Biochemist: An arginine on one of the target's helices sits among several binder side chains. The target is a type II toxin-antitoxin system RelE/ParE family toxin: MRDTWQIEIEPEVRQWLALLSDPHYDKAERAADMLAAQPTTLGEPYSRHLGGKLRELRFTMDGNAVRITYWLAPERRIVFLTVFRKTRQREGAEVERAQHAQKACEADHGRAEHSYDRTEEESS

The starting design is a 64-residue minibinder: MFYFNAKGNLVMYANASPEERRRFRRFLKFRRRMLEEGYRHLSDREILRRFQAAEAAEEAEAAQ

The predicted pose of the binder on its target:
């Protein structure tokens, strides 16, 4: 039980998921499931390291290359940060944007852990 | 189950059941509909509370 990973979804990715047609949602869900089954070991072509703690989940949707950036945060959390359609012209900017999102998320996580006490251990 | 954490991120367990995943998907669609209908000023927690109320009403109706 305590080894279960959580999927944590930042607003950008949540909004994107809500706009998907049913078949597109199924594709995104299957990719996320593959990652969730092997969070630390999933590799190419389904996942790629982007530098530092940043990774990207890779899949295709109606012939378009889609990327969801993520990182593996403390306490077994898979945090989905940004999402974009891969093109040659924009990939560098999208990676840089995701790097900033990962660092902001990590900084907030430290504060959230400090102010967020667990209540589960209070049971008699 | 799923919830919004203190940062406002949506959280669910990776091993969620198919039923929990369908519920999560229904919530995303419900939230989109609420925003399209002019409820853009509601917090995510309030939208979730309304989703839960709608579910309870449907269960009560089905139990008739």
């Amino acid at each position: 039980m305590r080894d279960t990973w959580q999927i944590e979804i930042e607003p950008e990715v949540r909004q994107w998921l809500a706009l998907l047609s049913d078949p597109h949602y199924d594709k995104a869900e299957r990719a996320a499931d593959m990652l969730a089954a092997q969070p630390t070991t999933l590799g190419e072509p389904y996942s790629r390291h982007l530098g530092g703690k940043l990774r990207e989940l890779r899949f295709t949707m109606d012939g378009n290359a889609v990327r969801i950036t993520y990182w593996l945060a403390p306490e077994r959390r898979i945090v989905f940060l940004t999402v974009f359609r891969k093109t040659r012209q924009r990939e560098g900017a999208e990676v840089e944007r995701a790097q900033h999102a990962q660092k902001a998320c990590e900084a907030d996580h430290g504060r959230a852990e400090h102010s967020y006490d667990r209540t589960e251990e209070e049971s008699s | 189950m799923f919830y919004f954490n203190a940062k406002g991120n949506l959280v669910m367990y990776a091993n969620a059941s198919p039923e929990e995943r369908r519920r999560f998907r229904r919530f995303l669609k419900f939230r989109r509909r609420m925003l399209e209908e002019g409820y853009r000023h509601l917090s995510d927690r309030e939208i979730l509370r309304r989703f839960q109320a709608a579910e309870a009403a449907e269960e009560a109706e089905a139990a008739q």

How do they meet?

Structural biologist: That arginine, target R14, touches binder F4, L10 and L28 and forms a salt bridge with D44. The binder's second strand pairs with the target's strand around I7 and I9, while its first helix faces target A18 through D33. All structures and binding verdicts here are computed predictions, not measurements.

Biochemist: The first step swaps in Y13L and R25F on the binder. Are they worth keeping?

Structural biologist: No, predicted binding declines. Binder L13 still touches target T4 but loses Q6. Binder F25 lies against target D22 and Y25 but cannot make arginine's salt bridges to D22 and D26. Either swap could be responsible.

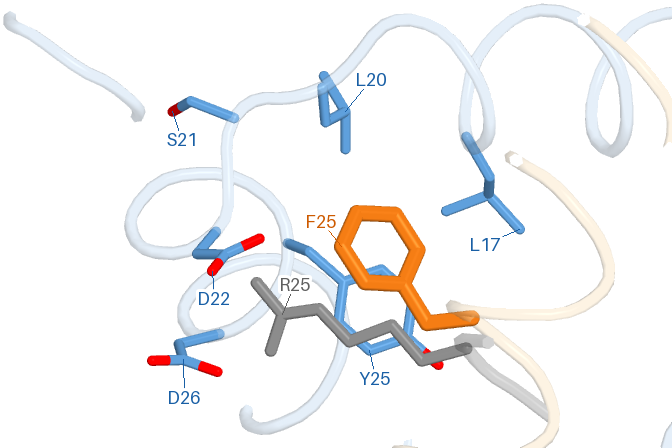
R25F near target D22, Y25 and D26, with the old side chain gray, the new one orange and target residues blue. Here and below, any dashes link polar atoms that lie close in one sampled model; the text follows the consensus of the predictions, so the two can differ.

Biochemist: Do M12E and N15G improve or worsen binding?

Structural biologist: They worsen it in the model. Binder E12 keeps the backbone hydrogen bond to target I7, but G15 and Y13 both lose target T4. Glycine may loosen the loop, and glutamate may suit the strand less well.

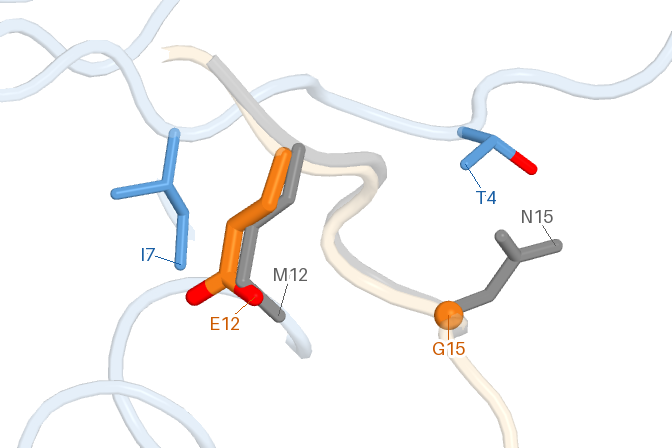
M12E and N15G with target T4 and I7.

Biochemist: Should A14W with R25N go into affinity maturation?

Structural biologist: No, they are predicted to undermine binding severely. Binder W14 reaches target E29, A32, D33 and A36, but gives up alanine's backbone hydrogen bond to W5. Binder N25 loses the salt bridges. The extra packing apparently cannot repay those losses.

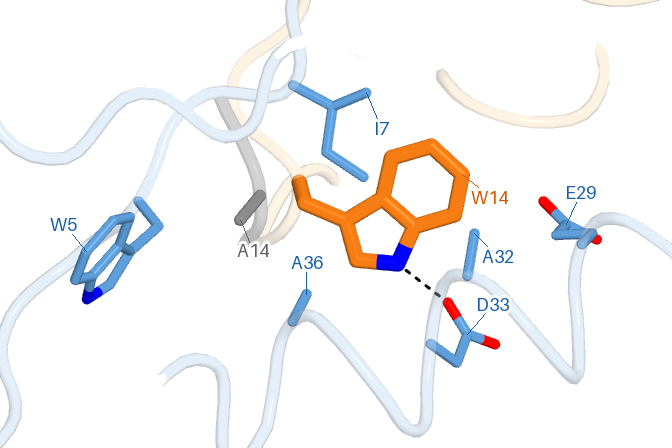
A14W among target W5, I7, E29, D33 and A36.

Biochemist: Does the A14L, D44H variant outperform the incumbent, still our starting design?

Structural biologist: No, it is expected to underperform. Binder L14 keeps the bond to target W5 and adds contact with Q6 and A36, while H44 only grazes target R14. Crowding in the loop or the missing salt bridge might explain it.

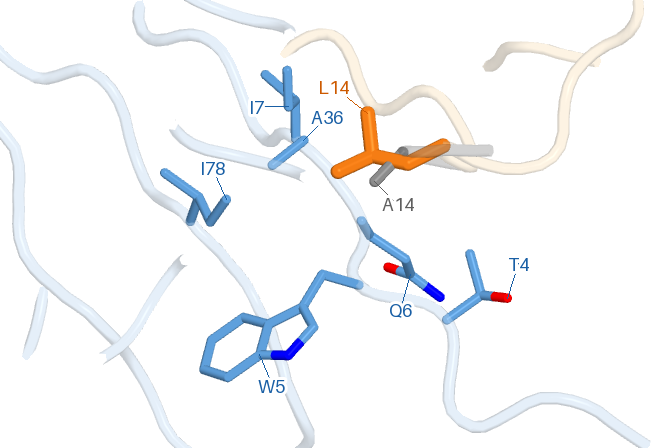
A14L beside target W5, Q6, I7 and A36.

Biochemist: Your verdict on N15D with Q52R: help, hindrance or neither?

Structural biologist: A predicted help, so both carry forward. Binder D15 touches target T4 as asparagine does, and binder position 52 has no stable contact either way. Binder L28 picks up target L17, but that also happens in losing variants, so the contacts leave this gain unexplained.

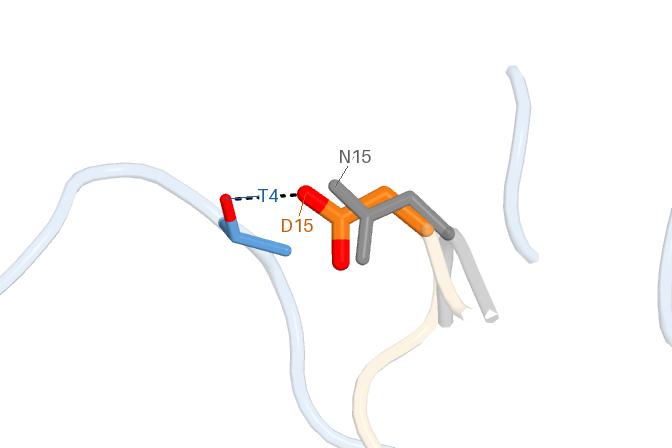
N15D beside target T4.

Biochemist: Would R21Y and R25N be worth adopting?

Structural biologist: No, computed binding falls steeply. Binder Y21 trades a salt bridge with target D33 for contact with Y25 and E29. Binder N25 hydrogen-bonds to target D22 but drops the incumbent's bridges to D26 and E29, and binder K29 loses its bridge too. Removing two positive charges opposite such an acidic helix is probably costly.

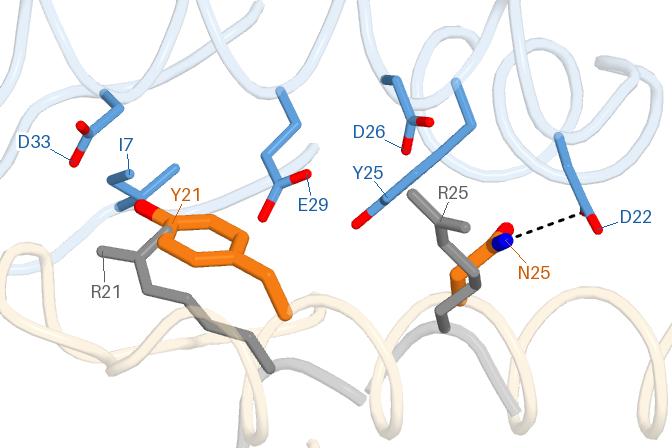
R21Y and R25N facing target D22, Y25, D26, E29 and D33.

Biochemist: Is binding better or worse with M12I and R21K?

Structural biologist: Better, by prediction, and this becomes the incumbent. Binder I12 retains the backbone bond to target I7, K21 retains the bridge to target D33, and binder Y3 gains a hydrogen bond to target Q6. Branched isoleucine favors strands, which may help, but neither swap is tested alone.

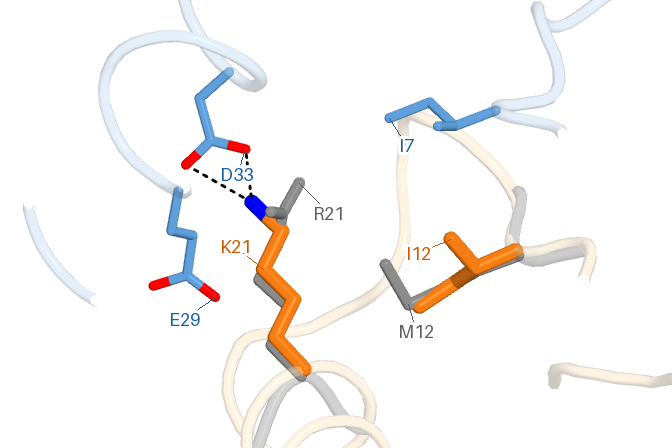
M12I and R21K with target I7, E29 and D33.

Biochemist: Do R31Q and D44R belong in a maturation round?

Structural biologist: They are optional; modelled binding seems unaffected, so the incumbent stays. Binder Q31 replaces a like-charge encounter with target R14 by a hydrogen bond, while R44 turns a salt bridge into a like-charge encounter. The effects may cancel.

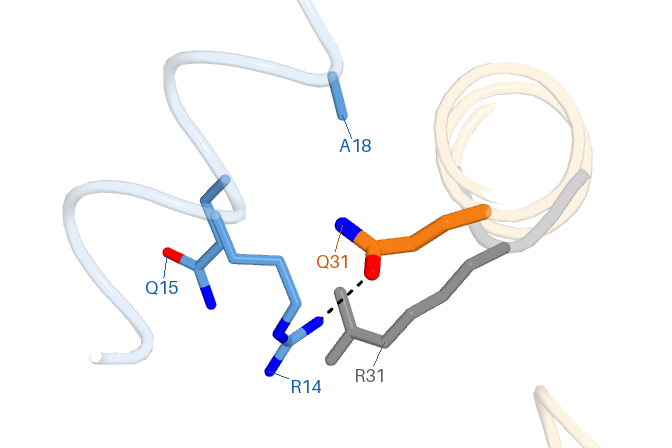
R31Q near target R14, Q15 and A18.

Biochemist: Does A6P with N9T beat the incumbent?

Structural biologist: No, they are predicted to perform alike. Binder position 6 has little target contact to lose. Binder T9 still lies against target E8 and I9, but the hydrogen bonds from binder N9 and N5 to E8 disappear, suggesting they are dispensable.

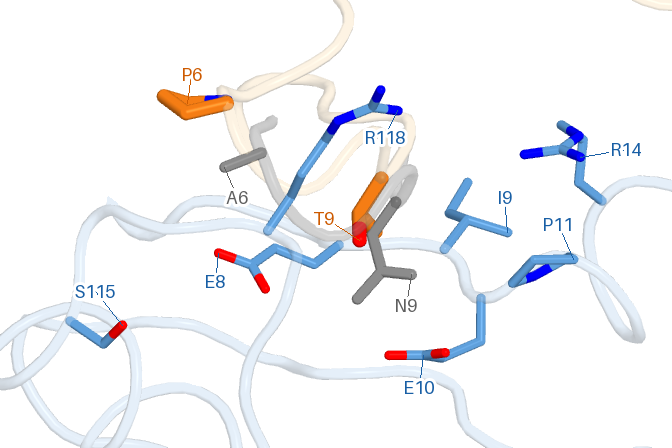
A6P and N9T with target E8, I9, E10 and R118.

Biochemist: Are L10M and D15T a help or a hindrance?

Structural biologist: A hindrance, the model says. Binder M10 preserves leucine's backbone bond to target I9 and its contact with R14. In this incumbent, binder D15 forms a salt bridge with target R2; threonine loses that and scarcely reaches T4. That may matter, as may methionine's greater flexibility.

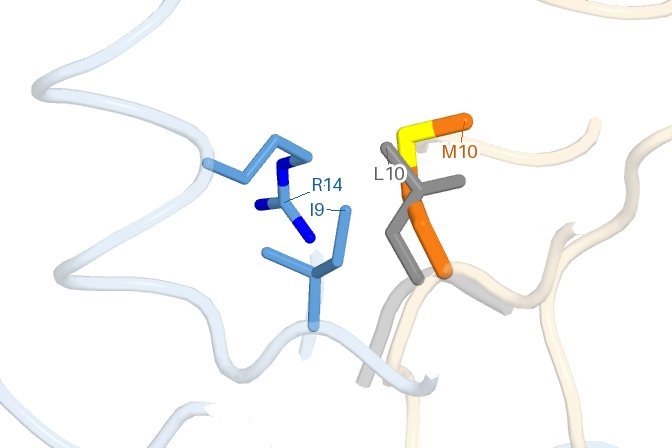
L10M beside target I9 and R14.

Biochemist: If R25E and D44I were adopted, would they be worth keeping?

Structural biologist: No, predicted binding drops sharply, and the binder shifts position. Binder E25 puts a negative charge beside target D22 and D26, while I44 abandons the bridge to target R14. Repulsion on top of lost attraction is a plausible cause.

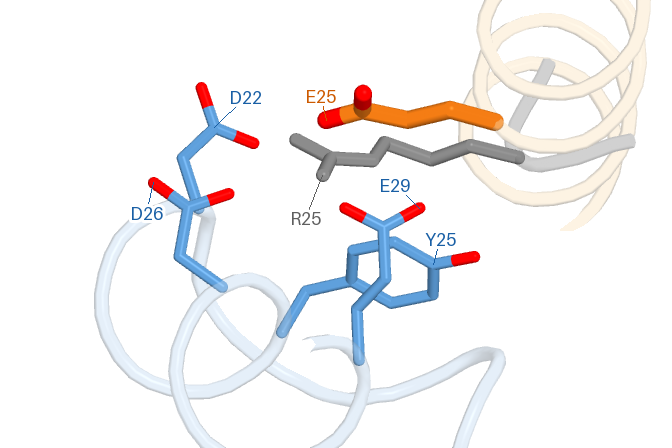
R25E facing target D22, Y25, D26 and E29.

Biochemist: Do K7R and R25H improve or worsen things?

Structural biologist: Neither; the prediction looks neutral, and they are left out. Binder R7 loses lysine's hydrogen bond to the target's C105 backbone and only brushes D108. Binder H25 rests against target D22 and Y25 without salt bridges, so arginine seems replaceable there.

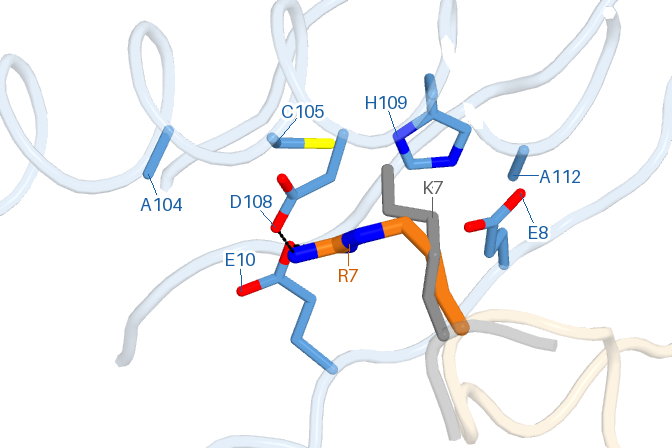
K7R near target E8, C105, D108 and H109.

Biochemist: Should Y13A and K21R go forward for maturation?

Structural biologist: There is no need; computed binding hardly moves. Binder A13 gives up tyrosine's packing against target R2, T4 and Q6, while R21 keeps the bridge to target D33. The ring appears inessential, at least in this pairing.

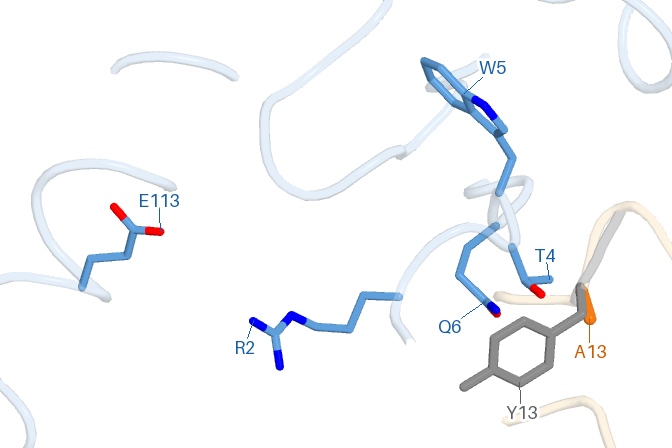
Y13A with target R2, T4, W5 and Q6.

Biochemist: Does the Y3F, Y13F variant outperform the incumbent?

Structural biologist: No, their predicted binding is similar, and the incumbent stands. Without its hydroxyl, binder F3 loses the hydrogen bond to target Q6, while binder F13 packs as tyrosine does. Neither hydroxyl seems important.

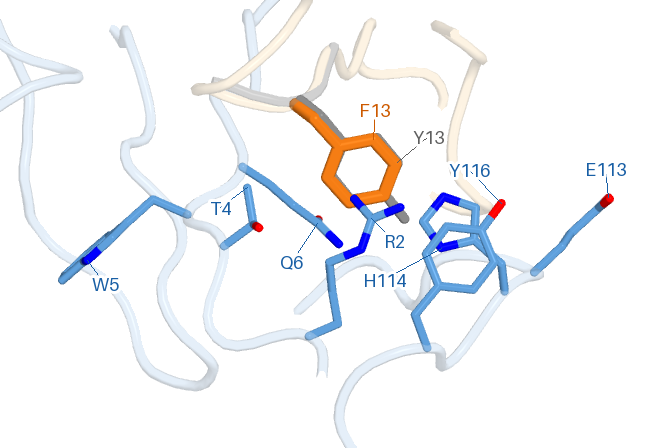
Y13F beside target R2, T4 and Q6.

Biochemist: What is your verdict on I12M with D15N?

Structural biologist: A predicted hindrance. Both restore starting residues. Binder M12 keeps the backbone bond to target I7, but neutral N15 loses the bridge to target R2 and most contact with T4. This supports keeping isoleucine and aspartate together without revealing which matters more.

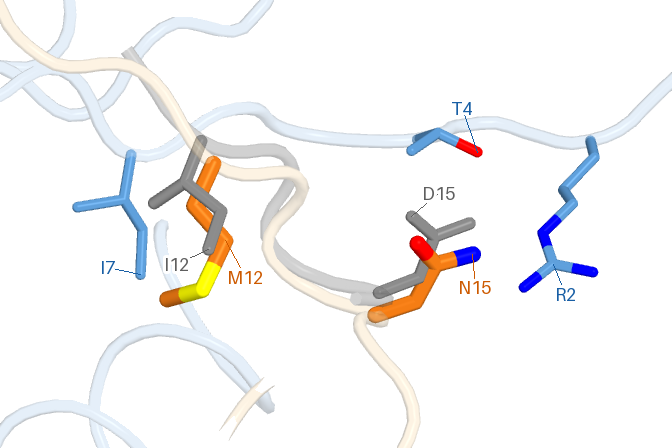
I12M and D15N with target R2, T4 and I7.

Biochemist: Would R25H with R31W be worth keeping?

Structural biologist: Yes, predicted binding improves, and both are kept. Binder H25 again trades salt bridges for packing against target D22 and Y25. Binder W31 removes a positive charge beside target R14 and spreads across R14, Q15 and A18. An aromatic face suits an arginine neighbor, which could explain the gain, although W31 is never tested alone.

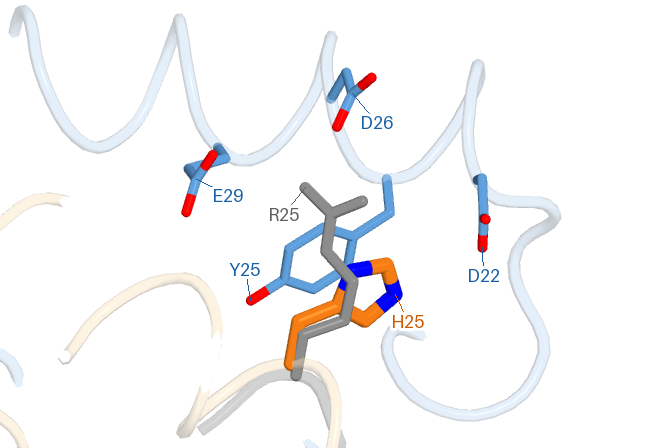
R25H facing target D22, Y25, D26 and E29.

Biochemist: Which design is best overall?

Structural biologist: That one, carrying M12I, N15D, R21K, R25H, R31W and Q52R. It is predicted to bind far better than the start, with a confidently modelled interface: MFYFNAKGNLVIYADASPEEKRRFHRFLKFWRRMLEEGYRHLSDREILRRFRAAEAAEEAEAAQ

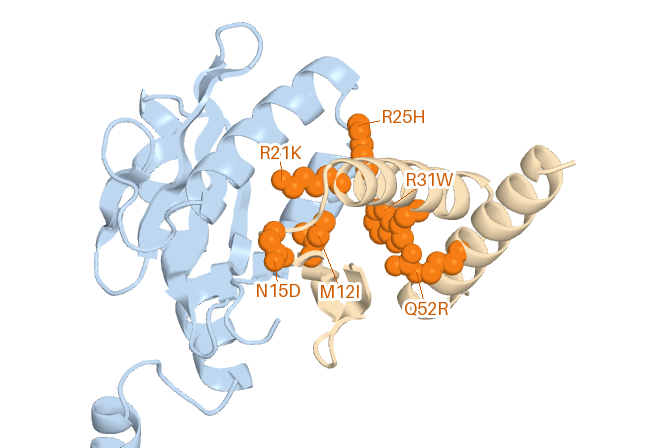
The final complex, with the target pale blue, the binder pale orange and side chains that differ from the start as orange spheres.

Biochemist: So what does this target want from a binder?

Structural biologist: The predictions favor backbone pairing from binder positions 10, 12 and 14 to target I9, I7 and W5. Those binder positions do best with leucine, isoleucine and a small alanine, followed by aspartate at 15 near target T4.

Around target R14, they favor hydrophobic and aromatic side chains, binder F4, L10, L28 and W31, with D44 supplying an opposite charge. Along the acidic helix, they favor positive residues at binder 21 and 29, facing target D33 and D22, and histidine or arginine at binder 25. Binder positions 3, 6, 9 and 13 look more forgiving.

Designs fare worse in the models with bulk at binder 14, an acid at 25, the aspartate removed from 15, or both 21 and 25 stripped of charge. Because the swaps come in pairs and some contact positions never vary, each single-residue preference remains an inference.